# Side-chain substitutions in a nanobody directed at a Curtobacterium HEPN domain

A largely helical protein surface poses a particular chemical problem. Its backbone hydrogen bonds are mostly satisfied internally, so a binder has to recognise side chains, covering nonpolar patches while accommodating the polar groups among them. The target here was such a surface on a HEPN domain-containing protein from Curtobacterium, and the binder was a 122-residue nanobody (VHH). Nothing was tested at the bench, and all structures and effects on binding were model predictions.

Target sequence, possibly one domain of the protein: MYVESTSHADWKAAGANAVLGGIAASDAICGALLGHHHLGEDHAAARRLLDQACAPDTRPGQHFKRLTDEKTHFQYSSSRVTQEKTRTLVTALERLVSTLHDRI

Starting nanobody: QVQLVETGGGLVQAGGSLRLSCAASGNIIMTVLMGWYRQAPGKQRELVAAITLLGSIRYADSVQGRFTISRDNAKNAVYLQMNSLTPEDTAVYFCNAIALVYDGSYRIQQYWGQGTQVTVSS

Predicted structure:
């Protein structure tokens, strides 16, 4: 499950986990700053709540969108992914976790 | 259940070096951020160094150039090489991790080690 691997399966697992981590990080940020988080599958609504929590900073919402846009692609067994795309997702997760760390 | 275990603390003379190690164990999906904090008596806990899964690093100004953080992602381990130590570096050093875990749901959680004493004598 390792983004530095040469294994396509490892890249796919790392990216899928990054997406799940990003949703969990967004929920934690909203919980800490607003006292609640989005309770559903609508990622656009979740992003709007995250933007509200972090206003006027929209960078966390941008990272969240980058992650959630790739959810389906990284989760389905037939799709192909690249190491570079996987790094992009893990980077976005790291930015969200840094936001959580800095704001609480 | 996640545990962080620190090793490598101790007593050293000024100018000396120490290497701290910390390994995370338990049901962890990813360790997104790992790092070291320190707390001297009567002071607040302060960040010393942090490193992300992809290797982005942050240091406190007071340790920049003297301390080096690194990590081994396969072992969920983080290391702190401390060189040119001074008595001002005397503190309890705590390992810290922010990790993705699964416990019926996916959660981002923060974990702390028990701390290891570093004492730098003049």
């Amino acid at each position: 499950m390792y983004v530095e691997s040469t294994s396509h399966a490892d890249w796919k697992a790392a990216g899928a986990n990054a997406v799940l981590g990003g949703i969990a990080a967004s929920d934690a940020i909203c919980g800490a700053l607003l006292g609640h988080h989005h309770l559903g599958e609508d990622h656009a609504a979740a992003r709007r709540l995250l933007d509200q929590a972090c206003a006027p900073d929209t960078r966390p919402g941008q990272h969240f969108k980058r992650l959630t846009d790739e959810k389906t692609h990284f989760q389905y067994s037939s799709s192909r992914v690249t190491q570079e795309k996987t790094r992009t997702l893990v980077t976005a997760l790291e930015r969200l976790v840094s936001t959580l760390h800095d704001r609480i | 259940q996640v545990q962080l275990v620190e090793t490598g603390g101790g007593l050293v003379q000024a100018g000396g070096s120490l290497r701290l190690s910390c390994a995370a164990s338990g049901n962890i999906i990813m360790t997104v951020l790992m790092g070291w904090y320190r707390q001297a008596p009567g002071k607040q806990r302060e960040l010393v160094a942090a490193i992300t899964l992809l290797g982005s690093i942050r240091y406190a100004d007071s340790v920049q150039g003297r301390f080096t953080i690194s990590r081994d992602n396969a072992k969920n381990a983080v290391y702190l090489q401390m060189n040119s130590l001074t008595p001002e570096d005397t503190a309890v050093y705590f390992c810290n991790a922010i990790a993705l875990v699964y416990d019926g749901s996916y959660r981002i959680q923060q974990y702390w080690g028990q701390g290891t004493q570093v004492t730098v004598s003049s």

Residues were numbered sequentially along each chain, not by an antibody scheme. Each variant was built from and compared with the reference, the best design up to that point. All substitutions were in the binder.

## 1. L53A+L54P

In CDR2, binder L53 lay against target V90, and L54 against target V3, V90, T91 and E94. Both backbones hydrogen-bonded to E94. The variant was predicted to impair binding severely and was discarded.

No reliable complex emerged. Alanine offers less nonpolar surface, and proline lacks an amide hydrogen and constrains the loop, so either could have undermined the contact around E94.

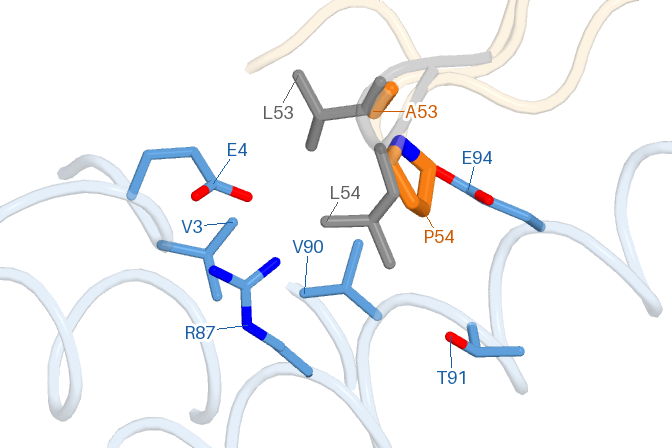
L53A+L54P laid onto the earlier pose near target V3, V90, T91 and E94, with old side chains in gray, new ones in orange and target residues in blue. Here and below, any dashes link polar atoms that lie close in one sampled model; a bond that most other predictions lack is treated as absent in the text.

## 2. V32H

Binder V32, in CDR1, rested on target L93, E94 and V97. With histidine there, predicted binding was reduced, and valine was retained.

The variant's position on the target was uncertain. A polar imidazole ring probably suited the flanking leucine and valine less well than an aliphatic group did.

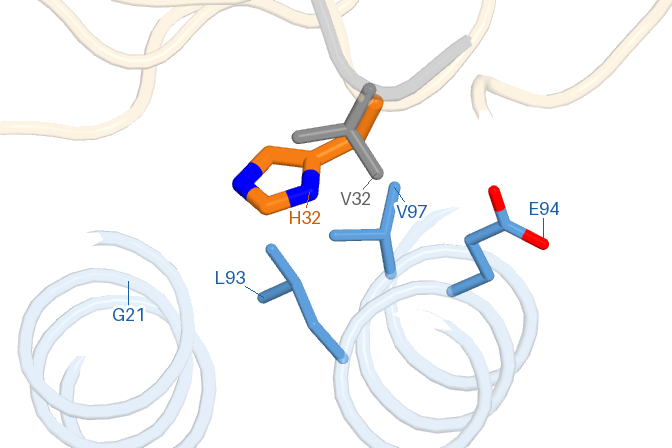
V32H superposed on the earlier pose, with target G21, L93, E94 and V97.

## 3. V32L+L54A

This pair altered the binder's V32 contact with target L93, E94 and V97 and its L54 contact with target V3, V90, T91 and E94. It underperformed badly in silico and was dropped.

The model could not place the nanobody dependably. Alanine would leave much of the V90 patch uncovered, and leucine branches differently from valine, but their effects were not separable.

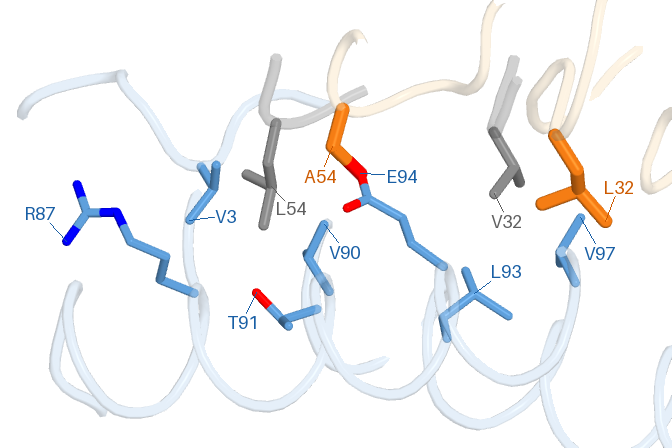
L54A and V32L beside target V3, V90, T91, L93, E94 and V97.

## 4. L33Y+Y106K

Binder L33 contacted target H101, while Y106, in CDR3, covered target L20. The modelled interface deteriorated, and the reference stood.

Y33 still met H101 and K106 still met L20, so the contacts alone did not explain the decline. A flexible lysine may have covered leucine less effectively than a ring, although the added bulk at position 33 could also have been responsible.

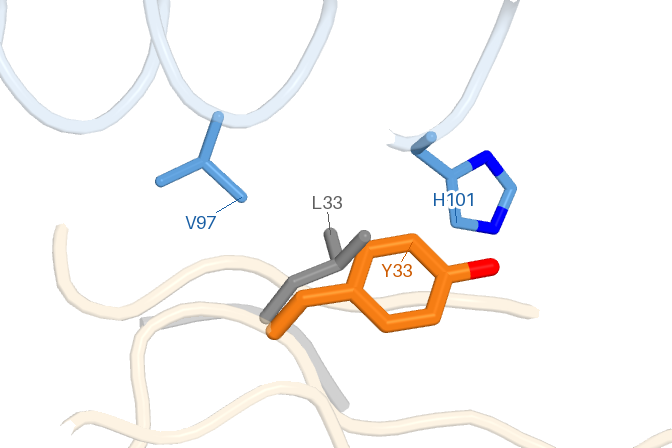
L33Y with target V97 and H101.

## 5. R58K

Binder R58, in CDR2, formed a salt bridge with target D102. Lysine was predicted to be advantageous, and this variant became the reference.

K58 made no persistent contact with the target. The salt bridge was evidently dispensable in the model, as exposed ion pairs often are, but its loss did not account for the gain.

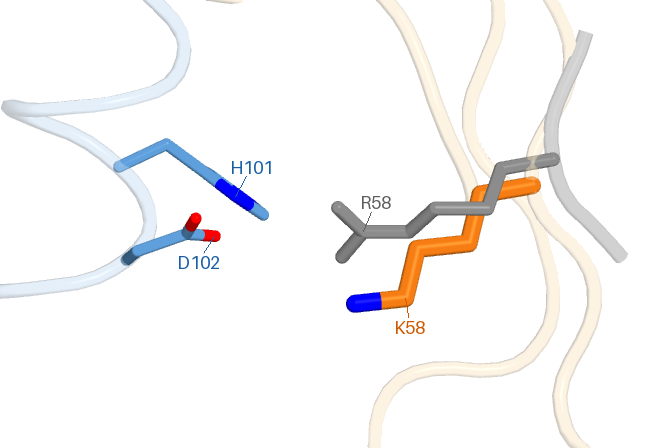
R58K near target H101 and D102.

## 6. I29V+L54P

Binder I29, in CDR1, touched target N17. L54 lay on target V90, T91 and E94, with a backbone hydrogen bond to E94. Predicted binding was sharply reduced, and neither substitution was kept.

No trustworthy arrangement was obtained. Proline's missing amide hydrogen was the likelier cause, given that variant 1 shared L54P, though I29V was not examined alone.

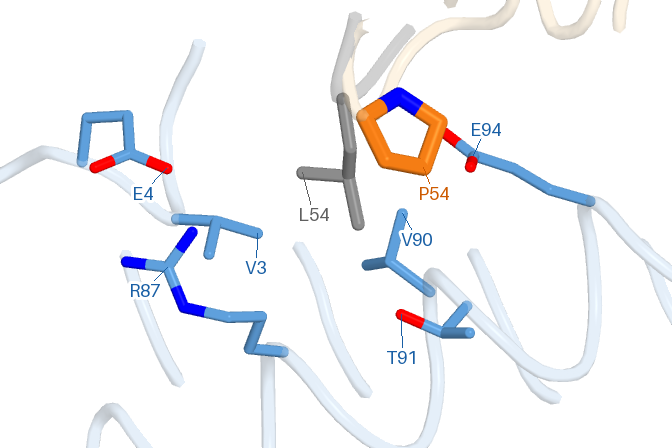
L54P placed on the earlier pose among target V3, R87, V90, T91 and E94.

## 7. L53S+Y106R

In the reference, binder L53 touched target M1 and hydrogen-bonded to E94 through its backbone, while Y106 lay over target L20. The combination was predicted to be highly damaging and was rejected.

The binding geometry was left unresolved. Both substitutions put polar groups where nonpolar surfaces had met, plausibly weakening separate parts of the modelled interface at once.

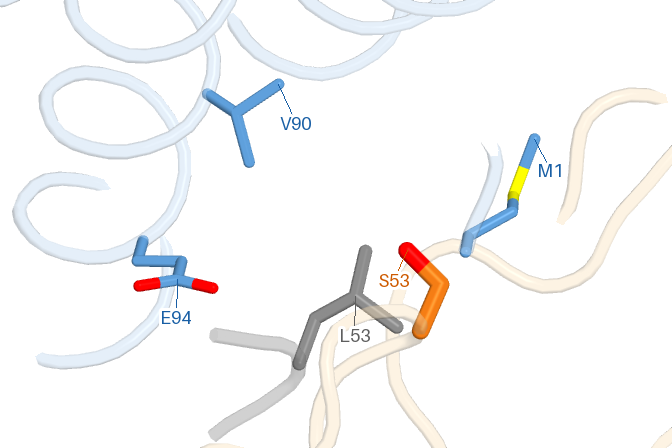
L53S with target M1, V90 and E94.

## 8. L54K

Binder L54 covered target V90, T91 and E94 and made a backbone hydrogen bond to E94. Lysine was predicted to impair binding severely, so leucine stayed.

The model found no convincing complex. This single substitution showed that position 54 was sensitive in its own right. Although lysine could in principle pair with E94, the site apparently required a branched hydrocarbon more than a complementary charge.

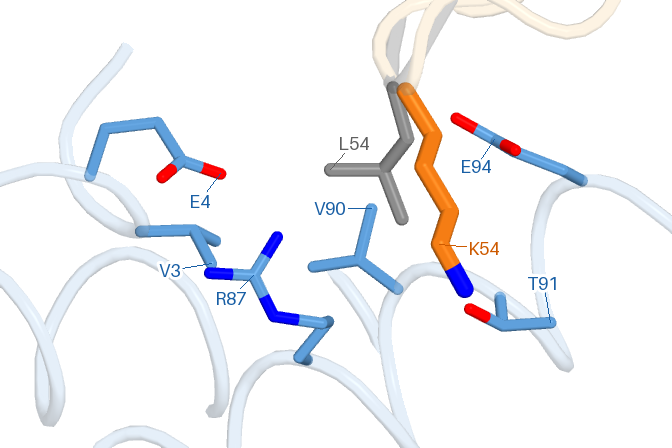
L54K overlaid on the earlier pose, with target V3, E4, R87, V90, T91 and E94.

## 9. Q109E+Q110E

In CDR3, binder Q109 had no lasting target contact, and Q110 only grazed target H101 and I104. Predicted binding was improved, and both glutamates were carried into a new reference.

E110 lay against H101, hydrogen-bonded to it and formed a salt bridge with target R103, while E109 remained unengaged. A carboxylate probably suited this histidine- and arginine-bearing edge, although a contribution from E109 could not be excluded.

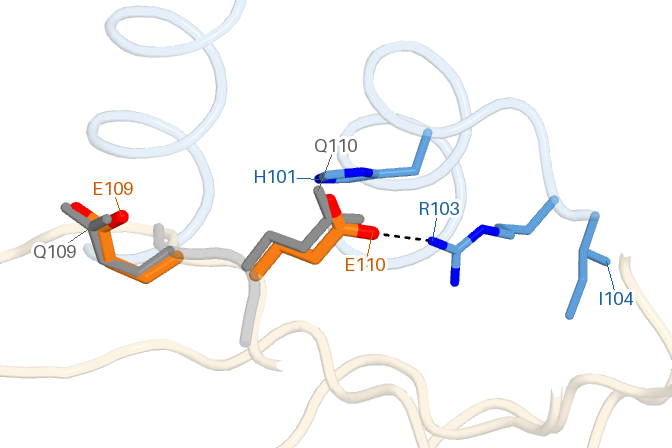
Q110E and Q109E near target H101, R103 and I104.

## 10. V101I

Binder V101, in CDR3, made no sustained contact with the target. Isoleucine left predicted binding essentially unchanged and was not adopted.

I101 was likewise out of contact, so its extra methylene group presumably had no target surface to bury.

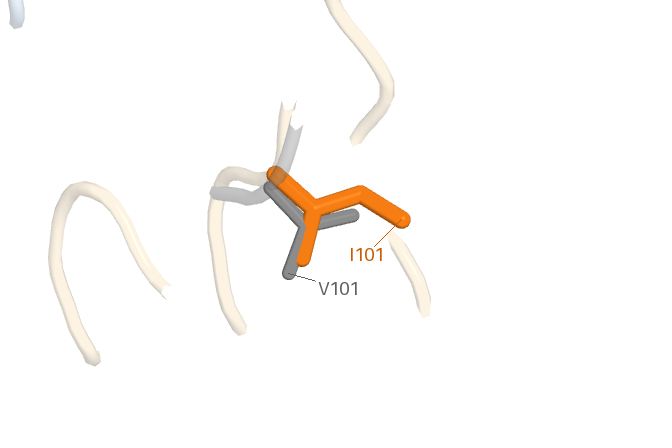
V101I, with no target residue close enough to be drawn.

## 11. D103G

Binder D103 was another CDR3 residue without a regular partner on the target. Glycine was predicted to be tolerated but brought no clear benefit, and the reference was kept.

G103 also stayed clear of the target. Elsewhere, binder L54 gained a contact with target R87, without evident consequence. The aspartate's charge appeared to matter little.

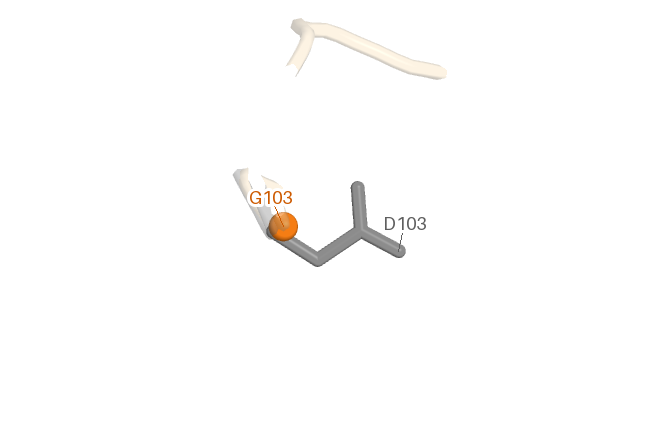
D103G, with no target residue within drawing range.

## 12. L53Y+L100A

Binder L53 hydrogen-bonded to target E94 through its backbone, and L100, in CDR3, lay against target N17 and G21. The variant underperformed in silico and was set aside.

Y53 kept the hydrogen bond and reached target V90, whereas A100 merely brushed G21. Binder M30 lost target N17, and binder L33 gained target I104. Glycine leaves a shallow hollow on a helix, and alanine was probably too short to fill it, though the tyrosine may have shared the blame.

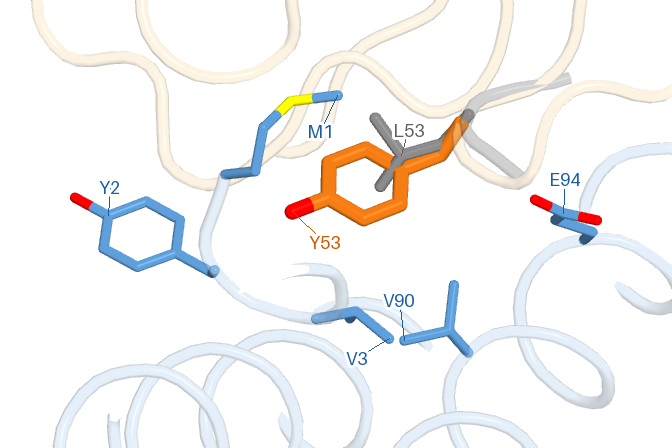
L53Y with target M1, Y2, V3, V90 and E94.

## 13. T31I

Binder T31 lay between interface residues of CDR1 but did not itself engage the target consistently. Isoleucine was neutral in silico, and threonine remained.

I31 found no partner either. Added hydrophobicity seemed to offer nothing at a position that did not meet the target.

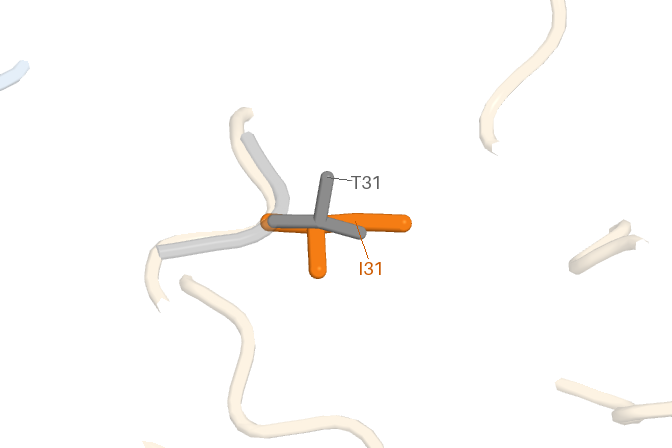
T31I, with no target residue near enough to show.

## 14. K58T+Y106H

Binder K58 made only glancing contact with target R103 and I104, and Y106 rested on target L20. The modelled interface deteriorated markedly, and the pair was not retained.

T58 was out of contact, while H106 still touched L20. The smaller, more polar ring may have shielded leucine poorly, but these modest contact changes did not explain so large a decline or identify its source.

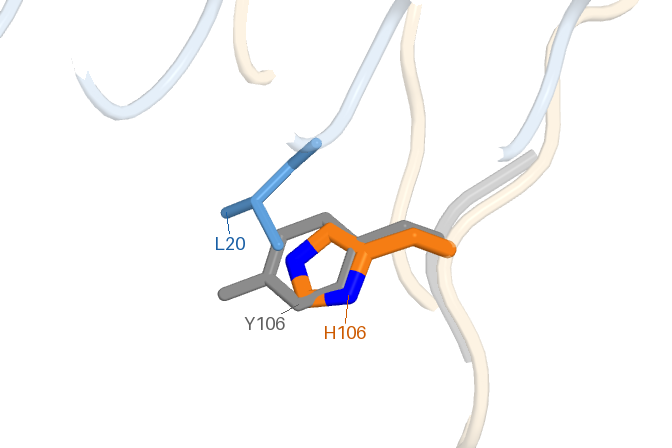
Y106H beside target L20.

## 15. V32I+L33T

Binder V32 sat on target L93, E94 and V97, and L33 now touched target R103. This variant outperformed the reference in silico and replaced it.

I32 kept valine's partners, while T33 withdrew from the target. Binder L53 gained target V90, binder I108 gained target L100, and binder L100 lost target N17. Unlike histidine or leucine, isoleucine preserves valine's β-branching, and it may have filled the site more completely. The smaller residue at 33 could equally have let the surfaces settle together.

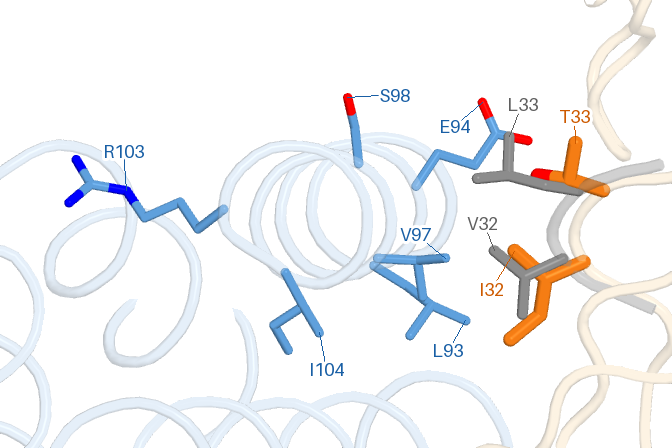
V32I and L33T with target L93, E94, V97, S98, R103 and I104.

## 16. L54W+E110V

Binder L54 was surrounded by target V3, R87, V90, T91 and E94, with its backbone hydrogen-bonded to E94. Binder E110 lay against target H101. The substitutions were predicted to be very damaging and were discarded.

No well-defined complex was produced. Tryptophan was probably too large for the leucine site, and valine removed the carboxylate beside H101. Either could have contributed.

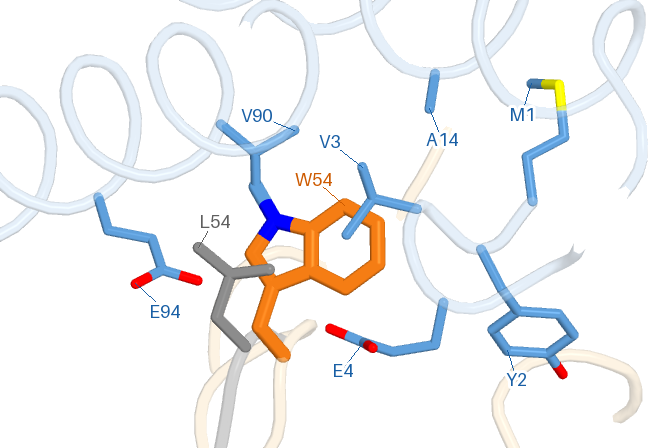
L54W among target M1, Y2, V3, E4, V90 and E94.

## 17. Y106T+I108Y

In CDR3, binder Y106 covered target L20, and I108 fitted against target G21, A24, A25 and L100. Predicted binding was greatly reduced, leaving the reference in place.

The nanobody's placement became unreliable. Threonine would cover less of L20, while tyrosine might not fit the shallow glycine and alanine surface that had accommodated isoleucine.

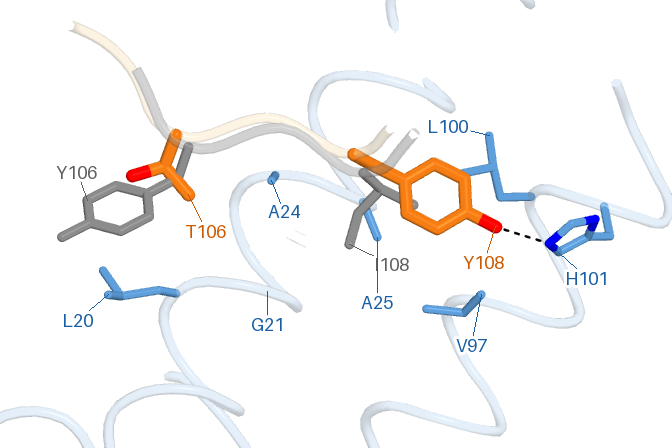
I108Y and Y106T near target L20, G21, A24, A25, V97 and L100.

## 18. L54Y+I108F

Binder L54 occupied the site formed by target V3, R87, V90, T91 and E94, and I108 lay on target G21, A24, A25 and L100. The variant fell far short of the reference in silico and was rejected.

The model did not settle on a credible binding mode. Both rings offered ample nonpolar surface, which suggested that shape mattered beyond hydrophobicity at one or both sites.

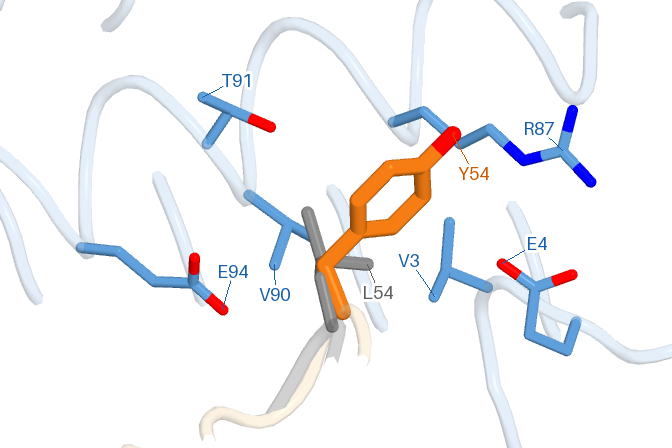
L54Y with target V3, E4, R87, V90, T91 and E94.

## 19. T52K+I98Y

Binder T52, in CDR2, touched and hydrogen-bonded to target E94. I98, in CDR3, contacted target V97 and H101. Predicted binding was about the same, and the reference was retained.

K52 still touched E94 but hydrogen-bonded to target S98 instead, and its charge lay near the like charge of target R95. Y98 kept isoleucine's contacts, reached target L100 and hydrogen-bonded to H101, while binder M30 gained target L93. Gains around the tyrosine may have offset costs around the lysine.

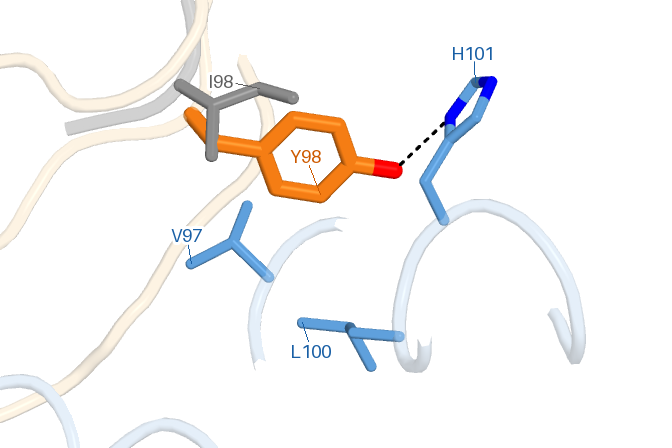
I98Y with target V97, L100 and H101.

## The final design and the target's preferences

The best design was variant 15, which carried V32I+L33T+R58K+Q109E+Q110E. It far outperformed the starting nanobody in silico, and its interface was modelled with confidence.

Final sequence: QVQLVETGGGLVQAGGSLRLSCAASGNIIMTITMGWYRQAPGKQRELVAAITLLGSIKYADSVQGRFTISRDNAKNAVYLQMNSLTPEDTAVYFCNAIALVYDGSYRIEEYWGQGTQVTVSS

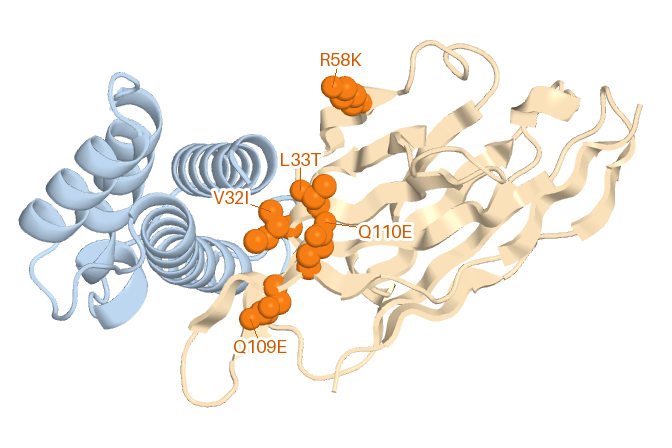
The whole final complex, with the target in pale blue, the binder in pale orange and side chains that differ from the start as orange spheres.

The predictions favored closely fitted aliphatic side chains on the target's helices. The clearest case was binder L54, against target V3, R87, V90, T91 and E94. Every variant replacing it fared far worse, whether with a small, cyclic, charged or aromatic residue, although only lysine was tried alone. Target E94 anchored this region through hydrogen bonds to binder T52 and the backbone of L53 and L54. Beside it, target L93 and V97 were best matched by a β-branched hydrocarbon at binder position 32, with isoleucine favored in combination with T33.

On the helix bearing target L20, G21, A24 and A25, the predictions favored keeping binder L100, Y106 and I108, though all this evidence came from paired substitutions. Binder I29 and M30 covered target N17, and framework N73 and A74 met target Y2. Near target H101, the favored arrangement was I98 with the glutamate pair at 109 and 110, although the salt bridge to target R103 was absent from the final model. Lysine was preferred to arginine at binder position 58.

The changes to avoid, on these predictions, were replacing L54, placing histidine at 32, shortening L100, exchanging Y106 for a smaller or charged residue, and introducing a ring at 108. Substitutions at the non-contacting binder positions 31, 101 and 103 offered no predicted advantage.